# Redesigning a nanobody against autophagy-related protein 8

The target, autophagy-related protein 8: MRSKFKDEHPFEKRKAEAERIRQKYNDRIPVICEKVEKSDIATIDKKKYLVPADLTVGQFVYVIRKRIKLSPEKAIFIFVDEVLPPTAALMSSIYEEHKDEDGFLYITYSGENTFGEAL

The starting nanobody, numbered sequentially along its chain: QVQLVESGGGLVQPGGSLRLSCAASGITIRDYFMGWYRQAPGKQRELVARSTSDGNTYYADSVKGRFTISRDNDKSTVYLQMNSLKPEDTAVYYCNIIDPKYKGGFLEQSWGQGTQVTVSS

Structure prediction before any mutation:
Amino acid sequence: MRSKFKDEHPFEKRKAEAERIRQKYNDRIPVICEKVEKSDIATIDKKKYLVPADLTVGQFVYVIRKRIKLSPEKAIFIFVDEVLPPTAALMSSIYEEHKDEDGFLYITYSGENTFGEAL
Amino acid sequence: QVQLVESGGGLVQPGGSLRLSCAASGITIRDYFMGWYRQAPGKQRELVARSTSDGNTYYADSVKGRFTISRDNDKSTVYLQMNSLKPEDTAVYYCNIIDPKYKGGFLEQSWGQGTQVTVSS
């Protein structure tokens, strides 16, 4: 599944932007967050986030829930490289392991806990 | 405008306890991330504890089991209970707030002025 952000912005522009962010905000992680295409969960309007490096994955999920106004009883799952990251992991740790060649961390979210499965 | 006022710092002997308070004005803290950071002289500011209203918490390894973050939503106040204090805990402690619902991708943080904690014999 190709990121819409990658489709809309050339690689060199994305790389330059990620480098600029990291140089200006060394305590922030540049994140692209997009919905899994086939999920019927609400689509987030804002894709690009500069998150504190000491935010946990679980705390970032909370941010996404609030931005899409997801009801407390509804599930949301996030994926990095098509797998569920540990909720207790720091975003900085996920970034170092999974950052893209362009310097952004790409995250997808879904209402289902299986990446790419039709529902 | 959010204003954060810390209190409860002071001088304490090793092994002692302190309870820090952070009163937030201009908001109710129910859905906010509330956190405590500290900065010792010559060091970078570091996260000590963070809380969301859903019970999710984070503690730095150096304080786990000794420090407890808690909140009182009705009073818009967050606390840091610090037990078994060590000289290494000496720092200025800052209250921090993040609004996870605020629009924009830059997750804005607000900071208090800080309260000094000194642990020495």

All structures and binding outcomes here are computed predictions, and none comes from an assay.

Design 1. In the binder's CDR2 loop, threonine 52 was changed to alanine, and the variant was predicted to perform on par with the parent sequence. Thr52 had rested against the target's Gln59, whereas alanine made no lasting contact. The CDR3 loop also gained a contact with the target's Tyr49 while giving up some packing and backbone hydrogen bonds. The threonine appeared dispensable, but with nothing gained overall, it stayed.

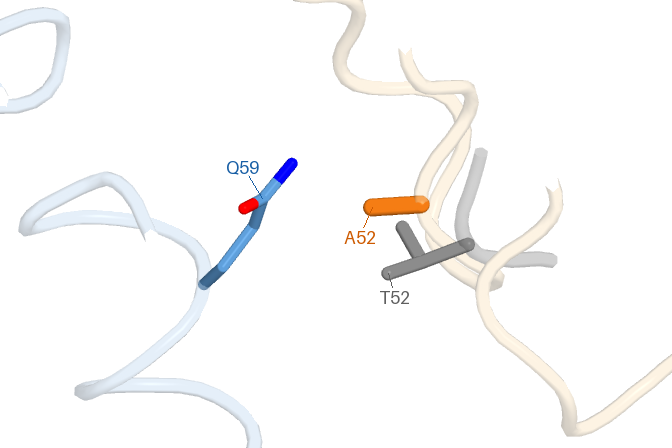
Threonine 52 to alanine near the target's Gln59, with the old side chain in gray, the new one in orange and target residues in blue. Dashes in these pictures mark polar contacts in a single prediction; some don't hold up in repeat predictions, and the text doesn't count them.

Design 2. For threonine 52 to arginine, the computed binding verdict was strongly unfavorable. The variant could not be placed reliably on the target, so its contacts are unknown. A long, charged side chain may not fit where threonine had sat against the target's helical Gln59.

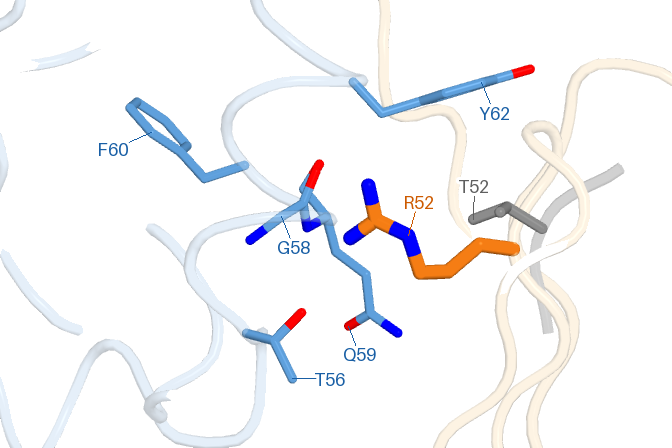
Threonine 52 to arginine, overlaid on the parent's pose near the target's Gly58, Gln59 and Tyr62.

Design 3. Changing tyrosine 102 to leucine in CDR3 made the binder more potent in the prediction. Tyrosine had offered only a backbone hydrogen bond to the target's Arg67, while leucine packed against Tyr49, Val63 and Arg67. A compact, greasy side chain probably suited this patch, enough to offset losses elsewhere in the loop, including backbone hydrogen bonds to the target's Arg67 and Leu50. This became the parent sequence.

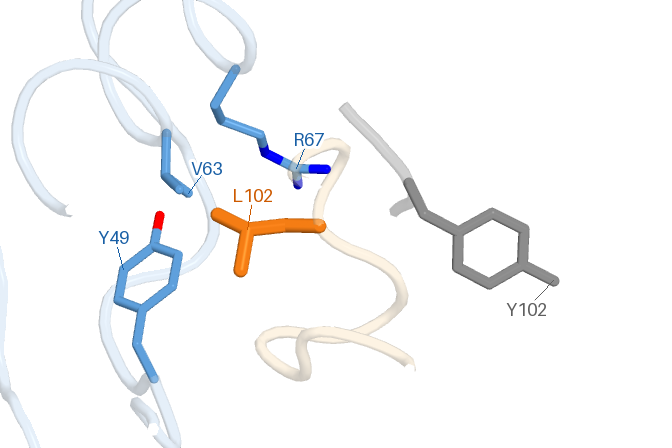
Tyrosine 102 to leucine, with the target's Tyr49, Val63 and Arg67.

Design 4. With proline 100 changed to lysine and leucine 107 to threonine, both in CDR3, the variant was predicted to perform far worse than the parent sequence. No dependable binding pose emerged. Pro100 had lain against the target's Tyr62, and Leu107 against Pro52 and Val63, with a backbone hydrogen bond to Arg28. Both changes put polar groups on largely nonpolar surfaces, and either or both could have been responsible.

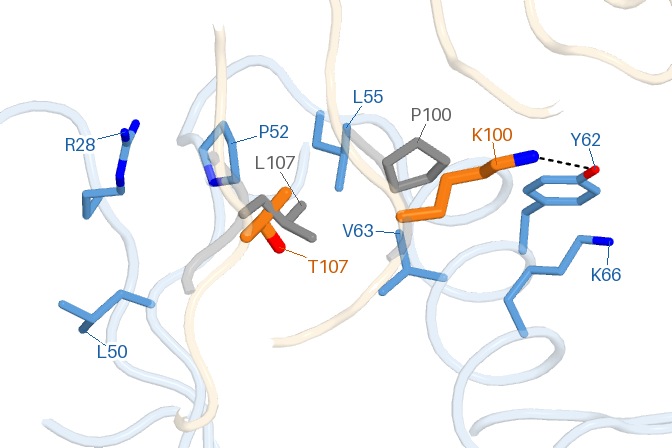
Proline 100 to lysine and leucine 107 to threonine, with the target's Arg28, Pro52, Tyr62 and Val63.

Design 5. The predicted verdict on phenylalanine 106 to aspartate, in CDR3, was unfavorable. The ring had packed against the target's Tyr25, Arg28 and Leu50. Aspartate replaced all of that with a salt bridge to Arg28, and the binder's Leu102 picked up a backbone hydrogen bond to the target's Arg67. Pairing charges was apparently a poor trade for covering this hydrophobic patch.

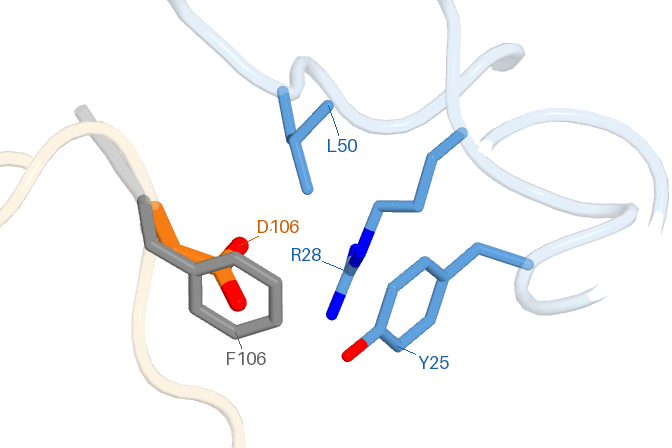
Phenylalanine 106 to aspartate, with the target's Tyr25, Arg28 and Leu50.

Design 6. Changing glycine 104 to threonine and glycine 105 to alanine, again in CDR3, lowered the binder's expected potency. The contacts did little to explain it. Position 104 still only grazed the target, now at Tyr49 as well as Lys46, and position 105 kept its backbone hydrogen bond with the target's Leu50. Glycine allows backbone angles that other residues resist, so one or both replacements may have strained the loop.

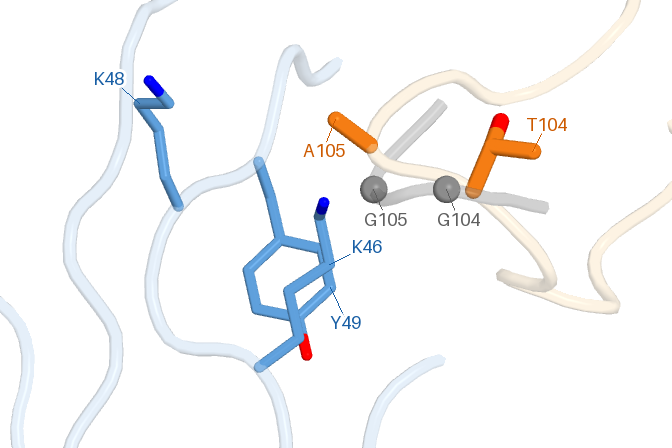
Glycine 104 to threonine and glycine 105 to alanine, with the target's Lys46, Lys48 and Tyr49.

Design 7. The proline 100 to alanine variant was modelled as binding worse than the parent sequence. Alanine still touched the target's Tyr62. The binder's Leu102 swapped its packing on the target's Arg67 for a backbone hydrogen bond, and Leu107 reached the target's Val51. These modest shifts gave no clear cause, but proline's ring restricts the backbone and may have held CDR3 in a useful shape.

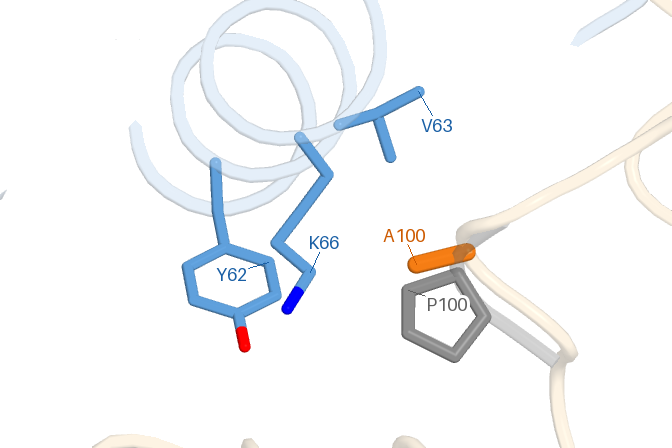
Proline 100 to alanine, with the target's Tyr62, Val63 and Lys66.

Design 8. For phenylalanine 33 to arginine in CDR1, together with isoleucine 98 to lysine in CDR3, the computed verdict was strongly unfavorable. No credible complex was found. Phe33 had covered the target's Leu55, Gln59, Tyr62 and Val63, while Ile98 lay at the edge of Leu55. Burying positive charge on this mostly hydrophobic surface would probably be costly, though the effects of the two changes could not be separated.

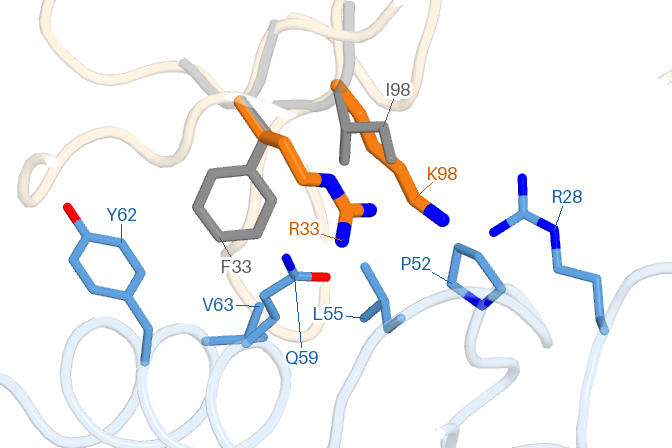
Phenylalanine 33 to arginine and isoleucine 98 to lysine, overlaid on the parent's pose near the target's Leu55, Gln59, Tyr62 and Val63.

Design 9. Isoleucine 98 to proline left the binder far less potent by prediction, and its placement on the target became uncertain. Ile98 had only brushed the target's Leu55, so lost contact seemed too small an explanation. More likely this residue supported the base of CDR3, where proline, lacking a backbone NH, could disrupt the strand leading into the loop.

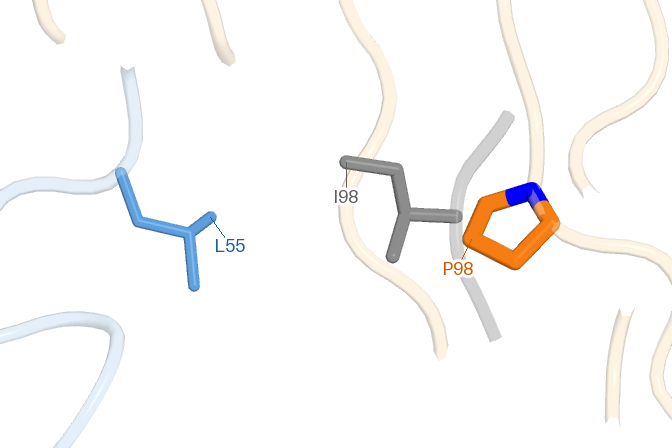
Isoleucine 98 to proline, overlaid on the parent's pose near the target's Leu55.

Design 10. With tyrosine 58 changed to asparagine in CDR2, the variant was predicted to outperform the parent sequence. Tyrosine had leaned on the target's Thr56 and Leu90. Asparagine gave up that packing and formed a hydrogen bond to the target's Gln59, suggesting that a well-placed polar group was worth more here than a large ring. Asn58 joined Leu102 in the new parent sequence.

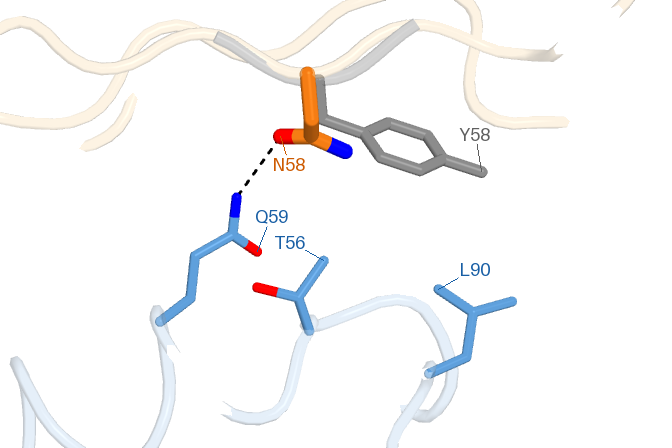
Tyrosine 58 to asparagine, with the target's Thr56, Gln59 and Leu90.

Design 11. Proline 100 to alanine, made on this new parent, drew an unfavorable predicted verdict. As before, alanine kept the contact with the target's Tyr62, and the binder's Leu107 gained one with the target's Val51. A repeated setback without any lost contact fitted the idea that proline helped shape the loop.

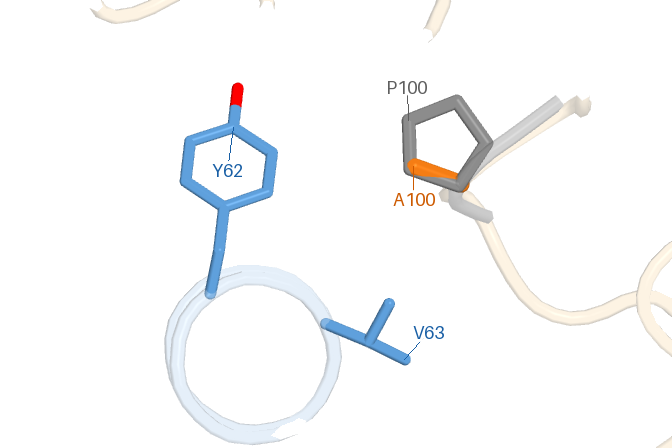
Proline 100 to alanine, with the target's Tyr62 and Val63.

Design 12. Changing asparagine 58 to leucine reduced the binder's modelled potency. Leucine is similar in size, but its side chain cannot form hydrogen bonds, and it traded the bond to the target's Gln59 for packing on Thr56. Like tyrosine before it, leucine suggested that packing alone was worth less at this position.

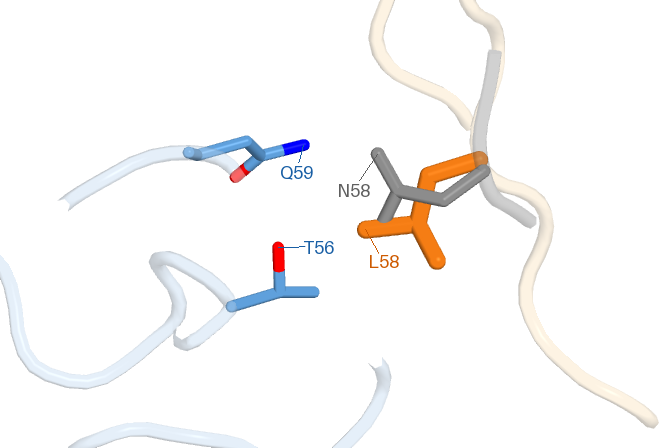
Asparagine 58 to leucine, with the target's Thr56 and Gln59.

Design 13. A variant combining proline 100 to alanine with phenylalanine 106 to aspartate was predicted to perform far worse than the parent sequence. Ala100 still met the target's Tyr62, but Asp106 touched only Leu50 and formed no salt bridge. The binder's Leu107 lost its backbone hydrogen bond to the target's Arg28, while gaining one with Leu50 and packing on Val51. Each change had been unfavorable alone, and their costs appeared to accumulate.

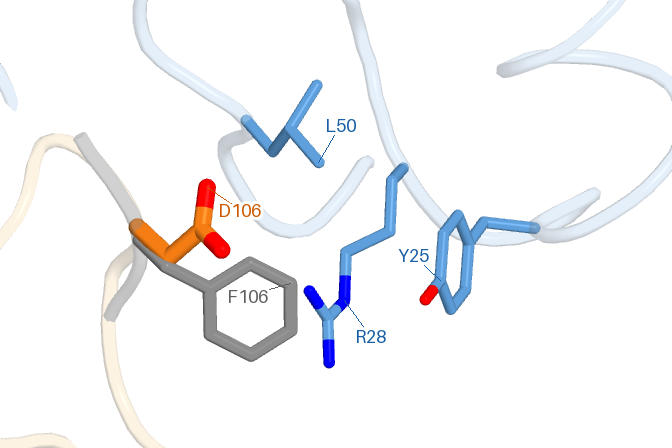
Phenylalanine 106 to aspartate, with the target's Tyr25, Arg28 and Leu50.

Design 14. For asparagine 58 to glycine, the computed verdict was strongly unfavorable. The hydrogen bond to the target's Gln59 disappeared, and no stable contact replaced it. Glycine offered neither asparagine's polar group nor leucine's packing, and it may also have loosened the binder's backbone, which would account for the larger drop.

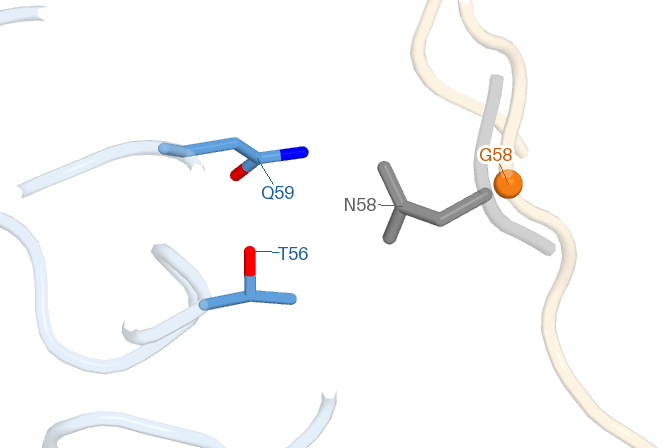
Asparagine 58 to glycine, with the target's Thr56 and Gln59.

Design 15. Threonine 52 to serine, paired with proline 100 to alanine, made the binder less potent in the prediction. Serine lost touch with the target's Gln59, while alanine stayed against Tyr62. New contacts, including a salt bridge from the binder's Asp31 to the target's Lys66, did not compensate. Alanine at 100 had given a similar result alone, so there was little reason to blame the serine.

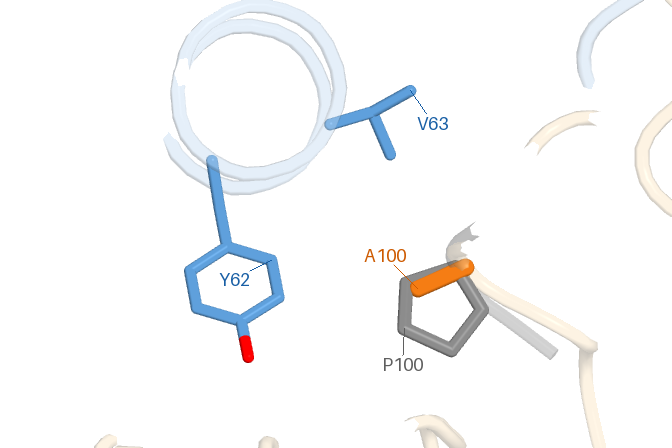
Proline 100 to alanine, with the target's Tyr62 and Val63.

Design 16. The threonine 28 to asparagine variant, changed in CDR1, was expected to bind about as well as the parent sequence. Neither residue made a persistent contact with the target, so exchanging one small polar side chain for another presumably mattered little. The threonine was retained.

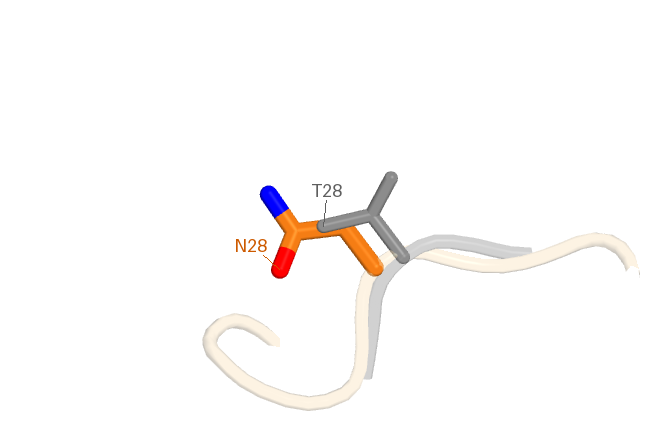
Threonine 28 to asparagine, with no target residue near enough to be drawn.

Design 17. For phenylalanine 33 to leucine in CDR1, with threonine 57 to isoleucine in CDR2, the predicted verdict was favorable. Leu33 kept the contacts with the target's Gln59 and Tyr62 but not Leu55 or Val63, and position 57 had no regular target contact before or after. The binder's Asp31 gained a backbone hydrogen bond to the target's Tyr62, plus packing and a salt bridge with Lys66. Meanwhile, the binder's Thr52 left the target's Gln59, and Leu102 left Tyr49 and Val63. The smaller residue at 33 may have let the binder settle differently against the helix, but neither change was tested alone. Both were carried into the parent sequence.

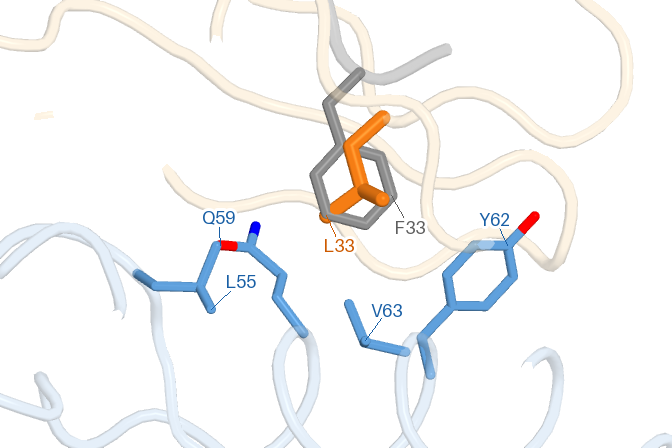
Phenylalanine 33 to leucine, with the target's Leu55, Gln59, Tyr62 and Val63.

Design 18. Changing threonine 52 to isoleucine and proline 100 to glutamine sharply reduced the binder's expected potency. In this parent, Thr52 rested on the target's Tyr62, as did the isoleucine. Pro100 had packed against the target's Tyr62, Val63 and Lys66, but glutamine kept only Val63 and the backbone hydrogen bond to Arg67. The binder's Asp54 also lost contact with the target's Tyr62. Removing proline plausibly contributed, although the bulkier residue at 52 may have done so too.

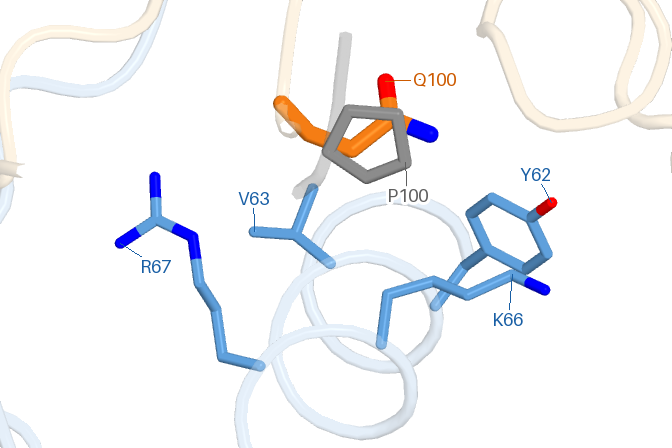
Proline 100 to glutamine, with the target's Tyr62, Val63, Lys66 and Arg67.

The best overall was design 17, which carried Leu33, Ile57, Asn58 and Leu102. It had a confidently modelled interface and was predicted to bind far better than the starting nanobody.

Its sequence: QVQLVESGGGLVQPGGSLRLSCAASGITIRDYLMGWYRQAPGKQRELVARSTSDGNINYADSVKGRFTISRDNDKSTVYLQMNSLKPEDTAVYYCNIIDPKLKGGFLEQSWGQGTQVTVSS

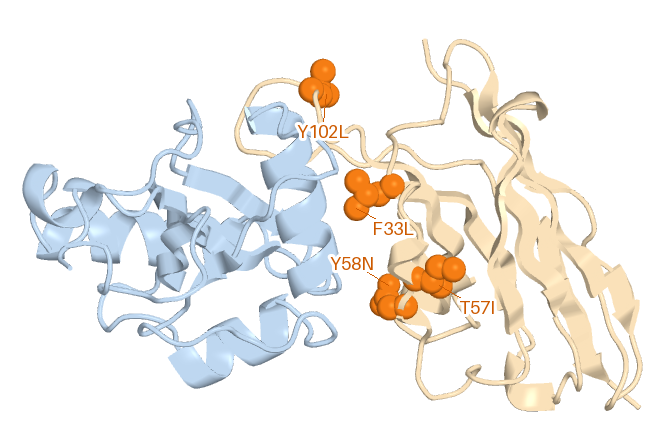
The final complex, with the target in pale blue, the binder in pale orange and side chains that differ from the start as orange spheres.

For this target, the predictions favor a binder that lays CDR3 along the strand around Leu50 while gripping the helix that bears Gln59 and Tyr62. In CDR3, they favor an aromatic ring at 106 over the target's Tyr25, Arg28 and Leu50, proline at 100 against the helix, and leucine over tyrosine at 102. The binder's Ile98 looks worth keeping despite its slight contact. So do Gly104, Gly105 and the hydrophobic Leu107, which all made backbone hydrogen bonds to the target, although they were varied only in paired changes.

Outside CDR3, the predictions favor asparagine at 58 to hydrogen bond with the target's Gln59, a small residue at 52, and a hydrophobic one at 33, where leucine did well in company with Ile57. The binder's Tyr37, Leu47 and Arg50 held the target's Asp54, and the binder's Asp31 paired with the target's Lys66, but none of these positions was varied. The changes to avoid, by these predictions, are charges on the hydrophobic patches, arginine at 52, glycine or packing-only side chains at 58, and anything likely to reshape CDR3, such as adding proline at 98 or removing it from 100.